Designing a minibinder against a GCN5-related N-acetyltransferase

This site poses a problem of mixed charge. On a GCN5-related N-acetyltransferase from Acidobacteriota, acidic and basic side chains lie interspersed with a few nonpolar ones across helices, strands and loops. A binder has to displace water from this surface without leaving buried charges unpaired.

The target sequence, which may be one domain of the protein, is: MTAERCTTRGKIRHTMGMNFRELNPSDAAAYWNVRLEALETEREAFGKAPEEFRVLSVEDMATRLRDMSDGSFCMGGFDGEALIGIATFIRETRVKEQHKAHIYGVYVKASHRGRGVGRALMQQVLDRARPQAGLDHILLAVATTNTTAFELYRSLGFETWGTEPHALRVGDKFVDEHQMVLRLR

The starting binder, 69 residues long, is: MIRHIRVYYKNKKGSFSFPVIVEEGESVEAQLLKALKKHKVKLREIVSIIEITKNGEKIDLTRSFEGGR

Backbone model:
Amino acid sequence: MTAERCTTRGKIRHTMGMNFRELNPSDAAAYWNVRLEALETEREAFGKAPEEFRVLSVEDMATRLRDMSDGSFCMGGFDGEALIGIATFIRETRVKEQHKAHIYGVYVKASHRGRGVGRALMQQVLDRARPQAGLDHILLAVATTNTTAFELYRSLGFETWGTEPHALRVGDKFVDEHQMVLRLR
Amino acid sequence: MIRHIRVYYKNKKGSFSFPVIVEEGESVEAQLLKALKKHKVKLREIVSIIEITKNGEKIDLTRSFEGGR
């Protein structure tokens, strides 16, 4: 997961010219490319390996975007027509878990970092999530070494409830993850 | 090794399931998406995705498939 840092004294760096919206099936090719880029460049940030994703087709992505469960969505950040940031929100569907959701796949292209895009993208996700009926809390995980993303999530109200040792194995290296929760009540 | 998976789903007509056999070297996610398309099952209709190992153990794949983490 990659997020952009804001200064502690200033307002969030403006995202003028950026548009944020939910992705739909016509965005599948752009989504596939940005998702693959994220997995290839930030190997410690995501659980899915690039080789696991690379075999999926653009139509596979269109299917996922078309048929997401109720309350679930992918949020995109656009610079003009170019998709440059993504985040996925998945609402649990099991009867005993429908009060929970997860955010994953948060990524902003390197060309657009340092400009508040990551915060704006997350805020759009949270703005879309908060009014959902019955939603109690939102969960995410972030590598303990990714202090930029960790601090961003904390500034949005997420709190660590645990640290999972060896959450991922990337080559010969283990990656620990903070498990974080945002309570909506 | 061959992986034996069963997808359980529900729609207005009732509750159903179908098997998905994943051959060695094939992507589980790709094969599941292909099978859902073949059976005309929408992702939101899925109840569970269960793998049965050779030892008879059940592994619930639903969250990993839906999350895409």
């Amino acid at each position: 997961m990659t997020a952009e840092r804001c200064t502690t004294r200033g307002k969030i760096r403006h995202t003028m010219g950026m548009n944020f919206r939910e992705l739909n099936p016509s965005d599948a090719a752009a989504y596939w490319n940005v998702r693959l880029e994220a997995l290839e460049t930030e190997r410690e940030a995501f659980g899915k390996a690039p080789e696991e994703f690379r075999v999926l087709s653009v139509e596979d992505m269109a299917t996922r975007l078309r048929d997401m469960s109720d309350g679930s969505f992918c949020m995109g950040g656009f610079d003009g027509e170019a998709l440059i940031g993504i985040a996925t929100f998945i609402r649990e569907t099991r009867v005993k878990e429908q009060h929970k959701a997860h955010i994953y796949g948060v990524y902003v292209k390197a060309s657009h970092r340092g400009r508040g895009v990551g915060r704006a993208l997350m805020q759009q996700v949270l703005d879309r999530a908060r009014p959902q009926a019955g939603l109690d809390h939102i969960l995410l995980a972030v590598a303990t070494t990714n202090t930029t993303a960790f601090e961003l999530y904390r500034s949005l109200g997420f709190e660590t409830w645990g640290t999972e040792p060896h959450a991922l194995r990337v080559g010969d290296k283990f990656v620990d993850e903070h498990q974080m929760v945002l309570r909506l009540r | 090794m061959i992986r034996h998976i069963r997808v359980y789903y529900k729609n207005k007509k009732g509750s159903f399931s179908f098997p998905v056999i994943v051959e060695e070297g094939e992507s589980v996610e790709a094969q599941l998406l292909k099978a859902l398309k073949k059976h005309k099952v929408k992702l939101r209709e899925i109840v569970s995705i269960i793998e049965i190992t050779k030892n008879g153990e059940k592994i619930d794949l639903t969250r990993s498939f839906e999350g895409g983490r």

All structures and binding effects here are computed predictions, not laboratory measurements. Each trial makes one change to the best design so far, and that change is dropped unless it is said to carry forward.

With glutamate in place of the binder's Leu43, binding is expected to be weaker. This loop leucine rests against the target's Arg64 and Asp67, whereas the variant has no reliable bound position. A carboxylate may be unwelcome so near the acidic Asp67, and it gives up leucine's nonpolar surface.

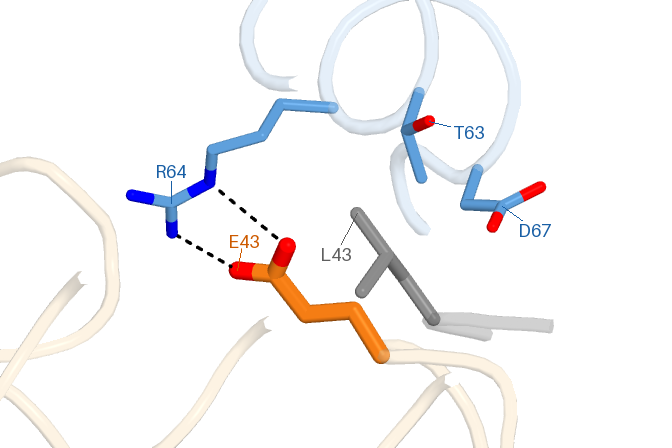
Glutamate in place of binder Leu43 near target Thr63, Arg64 and Asp67, with the old side chain gray, the new one orange and the target's residues blue. Each close-up shows one of several predicted models, with close polar atoms joined by dashes; the discussion ignores those that don't recur across predictions.

In this model, tyrosine in place of Leu33, in the binder's first helix, appears to leave the binder better at binding. Leucine touches the target's Asp60, while tyrosine also reaches Leu56, Met61 and Thr63. The broader ring probably covers this patch more fully, although binder Phe65 stops packing against target Arg64. Tyr33 carries forward.

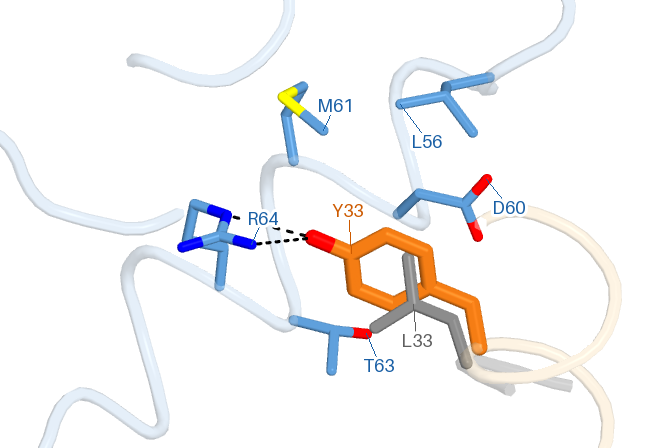
Tyrosine in place of binder Leu33, with target Leu56, Asp60, Met61, Thr63 and Arg64.

Consider arginine in place of the binder's Glu29, which is predicted to worsen binding greatly. From the first helix, the glutamate forms a salt bridge with target Lys48 and leans on Leu56. With arginine, the complex cannot be placed with confidence, plausibly because attraction to the lysine becomes repulsion.

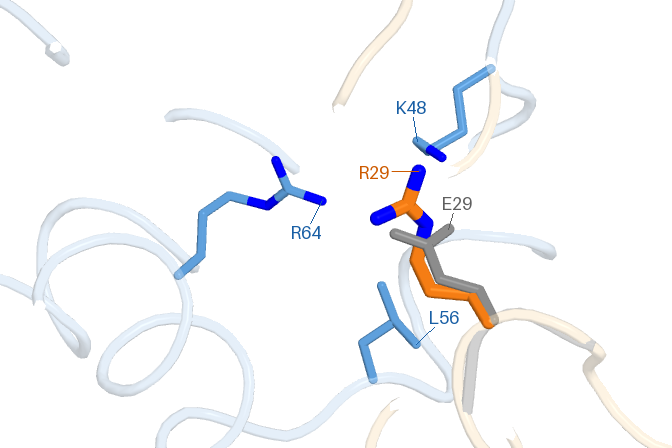
Arginine in place of binder Glu29, laid onto the earlier design's pose, with target Lys48, Leu56 and Arg64.

Alanine in place of Gly67, in the binder's second helix, appears to have little effect on computed binding. The glycine backbone hydrogen-bonds to target Tyr104; alanine instead packs against that ring and bonds through its backbone to Arg64. Binder Gly68 gains a backbone hydrogen bond to target Lys48, while binder Tyr33 loses touch with target Thr63. The gains and losses may simply cancel.

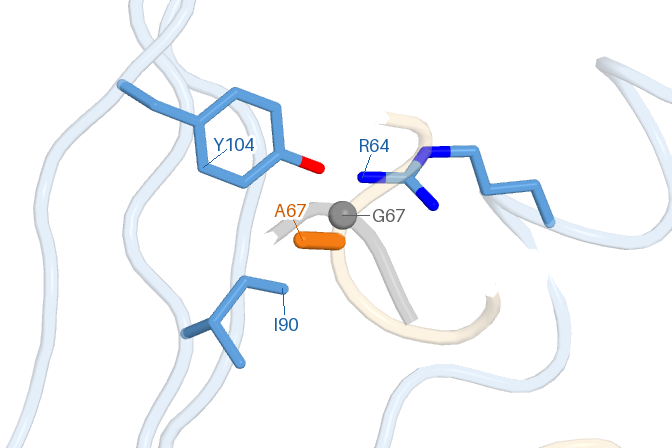
Alanine in place of binder Gly67, with target Arg64, Ile90 and Tyr104.

Against the target, the variant with phenylalanine in place of binder Leu43 is predicted to perform worse than the best design so far. The ring keeps leucine's contacts with target Arg64 and Asp67, and binder Tyr33 even gains contact with that arginine. These contacts do not explain the decline, though a flat, bulky ring may fit less comfortably.

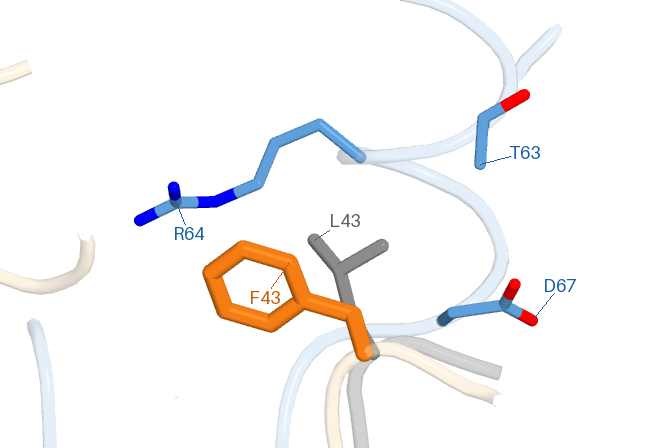
Phenylalanine in place of binder Leu43, with target Thr63, Arg64 and Asp67.

All told, the variant with isoleucine in place of binder Arg63 is modelled to bind more weakly. This second-helix arginine forms salt bridges with target Glu92 and Glu97, despite the like charge of Lys100 nearby. Isoleucine lies against Glu92 and Tyr104, but nonpolar contact seems a poor substitute for charge pairing.

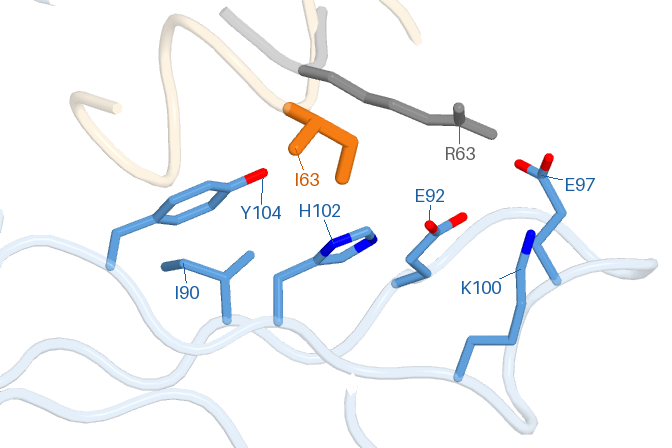
Isoleucine in place of binder Arg63, with target Ile90, Glu92, Glu97, Lys100, His102 and Tyr104.

With arginine in place of its Tyr33, the binder is expected to bind far less tightly. The ring's contacts with target Leu56, Asp60, Met61 and Thr63 give way to an uncertain binding arrangement. Although Asp60 offers an opposite charge, this partly nonpolar patch probably suits a ring better than a flexible, charged side chain.

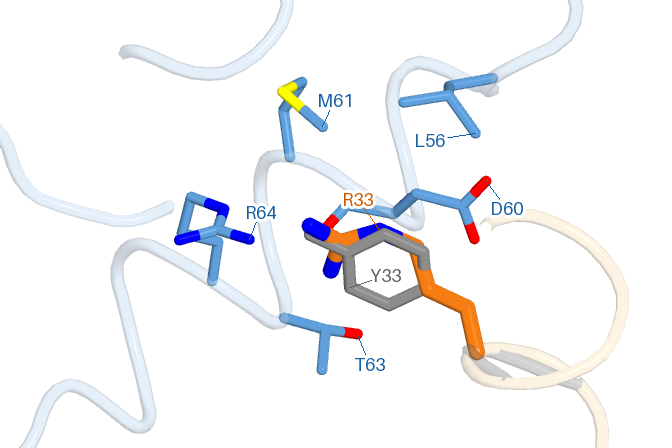
Arginine in place of binder Tyr33, laid onto the earlier design's pose, with target Leu56, Asp60, Met61, Thr63 and Arg64.

In this model, asparagine in place of Ser27, in a binder loop, leaves binding about the same. Serine only grazes target Val55 and Leu56, whereas asparagine packs against Val55 and hydrogen-bonds to the backbone of Glu52. At the rim of an interface, such a bond may be worth little more than the bond to water it replaces.

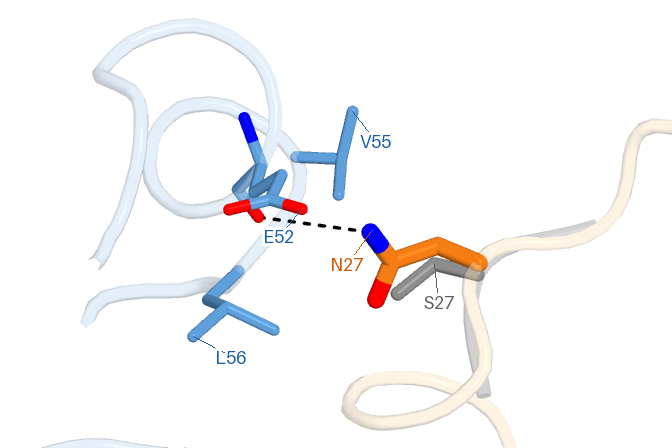
Asparagine in place of binder Ser27, with target Glu52, Val55 and Leu56.

Consider glutamine in place of binder Leu43, which sharply worsens predicted binding. Leucine's packing on target Arg64 and Asp67 is exchanged for a complex with no dependable geometry. Glutamine is uncharged, so repulsion cannot be the whole story at this position, and the loss of nonpolar surface likely matters.

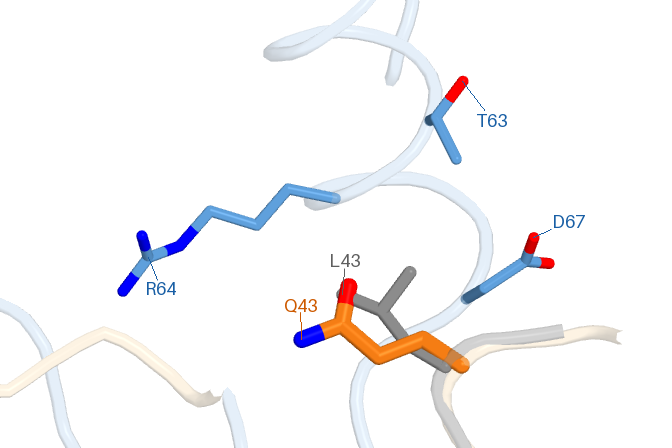
Glutamine in place of binder Leu43, with target Thr63, Arg64 and Asp67.

Isoleucine in place of Phe65, in the binder's second helix, appears to impair binding in the model. Phenylalanine's backbone hydrogen-bonds to target Arg64, which isoleucine merely brushes. Because the lost bond belongs to the backbone, the side chain may act indirectly by positioning the helix.

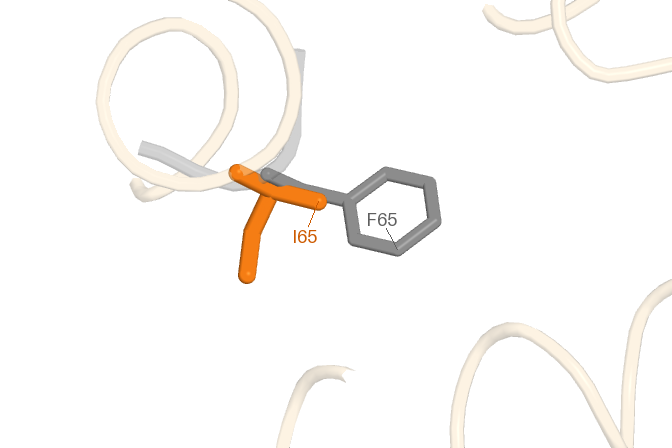
Isoleucine in place of binder Phe65, with no target residue close enough to be drawn.

The variant with glutamine in place of binder Arg63 is predicted to perform worse than the best design so far. A hydrogen bond to target Tyr104 replaces the salt bridges to Glu92 and Glu97. Binder Arg44 gains a hydrogen bond to the backbone of target Met68, and binder Tyr33 slips away from target Thr63. Together with the isoleucine result, this suggests that the position needs positive charge, and that polarity alone is not enough.

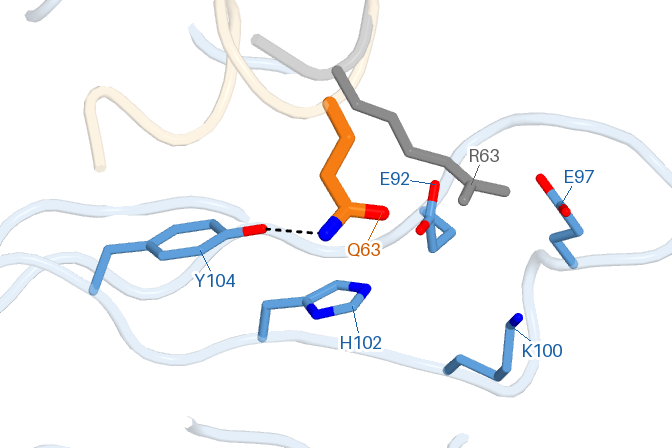
Glutamine in place of binder Arg63, with target Glu92, Glu97, Lys100, His102 and Tyr104.

All told, arginine in place of binder Leu43 makes computed binding much weaker. Where leucine sits against target Arg64 and Asp67, the variant finds no convincing placement. Arginine could in principle pair with the aspartate, but it also brings a like charge toward Arg64. Neither sign of charge seems to replace leucine's packing.

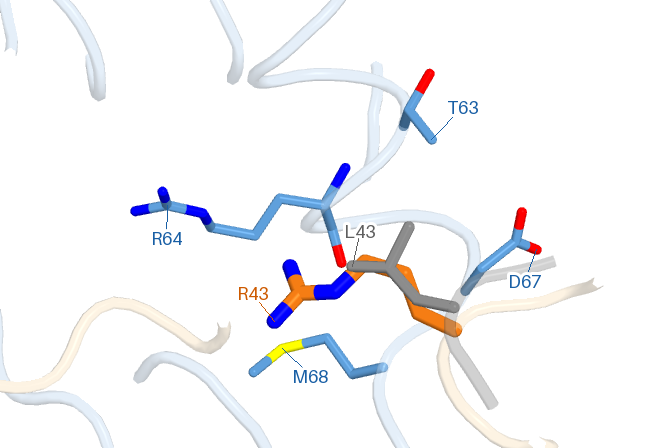
Arginine in place of binder Leu43, with target Thr63, Arg64, Asp67 and Met68.

With tryptophan in place of its Phe65, the binder is expected to bind less tightly. The backbone hydrogen bond to target Arg64 again fades to a glancing contact, although binder Leu43 now reaches target Thr63. An aromatic ring alone is apparently insufficient, and phenylalanine's particular shape may help seat this backbone.

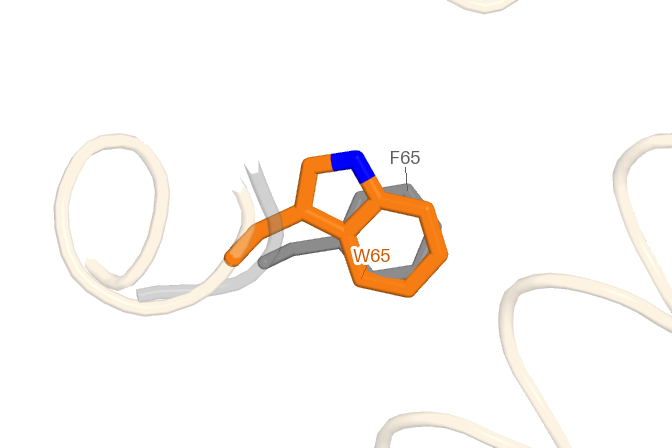
Tryptophan in place of binder Phe65, with no target residue close enough to be drawn.

In this model, serine in place of Gly67 appears to leave the binder better at binding. Glycine's backbone hydrogen bond to target Tyr104 gives way to light contact with Arg64, Ile90 and Tyr104, and binder Arg44 stops packing against target Ser69. The contacts do not account for the gain. Since alanine makes little difference here, the hydroxyl may contribute, but that remains a guess. Ser67 carries forward.

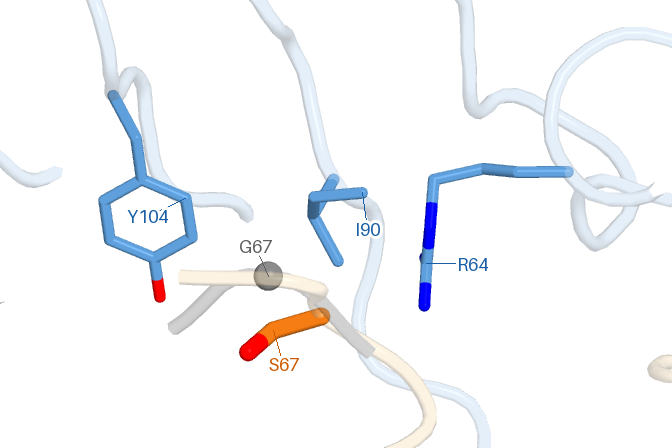
Serine in place of binder Gly67, with target Arg64, Ile90 and Tyr104.

Consider serine in place of binder Leu43, which is predicted to weaken binding severely. Packing against target Arg64 and Asp67 disappears, leaving a backbone hydrogen bond to Asp67, while binder Gly68 gains one to target Arg35. Serine is probably too small and polar to fill leucine's space, and the new bonds do not appear to compensate.

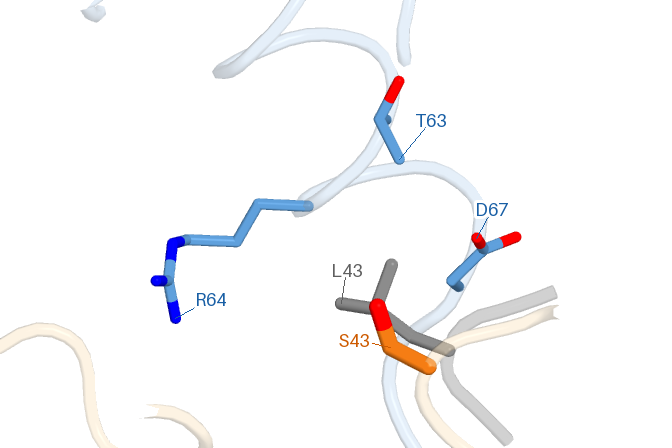
Serine in place of binder Leu43, with target Thr63, Arg64 and Asp67.

Arginine in place of Lys37, in the binder's first helix, appears to improve modelled binding greatly. Lysine forms a salt bridge with target Glu59. Arginine keeps it, packs against that glutamate, and adds a salt bridge to Asp60 and a hydrogen bond to Thr63. The charge is unchanged, so the benefit likely comes from the broad guanidinium group, which can engage several partners at once. Binder Tyr33 also gains packing with target Met61 and Arg64, and binder Arg44 regains it with target Ser69. Arg37 carries forward.

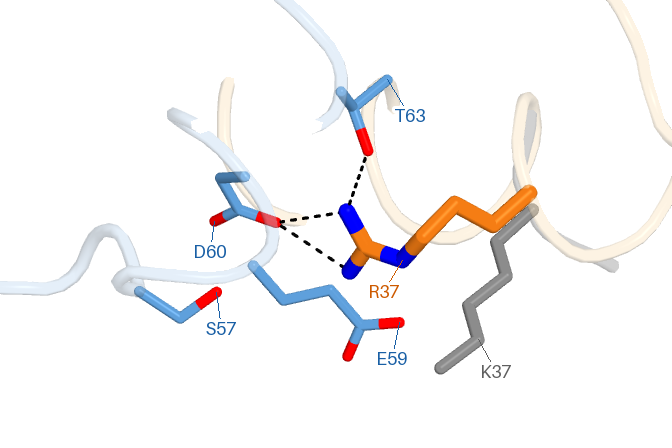
Arginine in place of binder Lys37, with target Ser57, Glu59, Asp60 and Thr63.

The best design overall combines Tyr33, Arg37 and Ser67. It is predicted to bind far better than the starting design, with a confidently modelled interface.

Its sequence is: MIRHIRVYYKNKKGSFSFPVIVEEGESVEAQLYKALRKHKVKLREIVSIIEITKNGEKIDLTRSFESGR

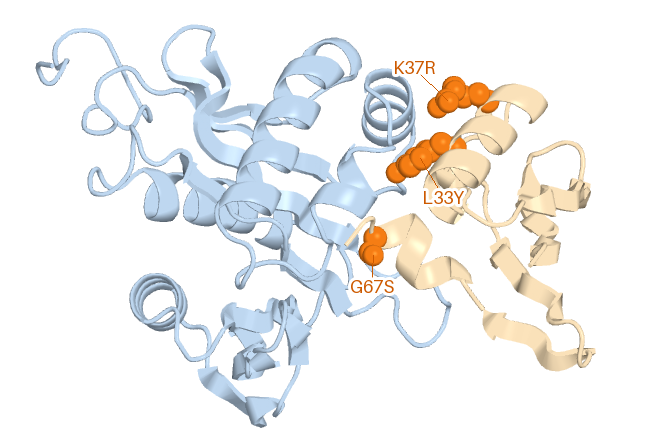
The final complex, with the target pale blue, the binder pale orange and the side chains that differ from the start as orange spheres.

The predictions favor a binder that matches this target's charges locally and packs closely between them. On the charged side of that bargain, they favor binder Glu29 opposite target Lys48, binder Arg37 opposite target Glu59 and Asp60, and binder Arg63 opposite target Glu92 and Glu97. For packing, they favor binder Tyr33 across the target patch from Leu56 to Arg64, and binder Leu43 against target Arg64 and Asp67. In the binder's second helix, Phe65 and Ser67 are preferred for less certain reasons, while position 27 accepts serine or asparagine. Binder Arg44 and Asp60 also form salt bridges in the final model, with target Asp67 and Arg94 respectively, but neither is tested by a change.

The predictions argue against reversing the charge at binder position 29, neutralizing position 63, placing arginine at 33, or replacing Phe65 with isoleucine or tryptophan. They consistently disfavor replacing binder Leu43, whether with a charged, polar or bulkier aromatic side chain.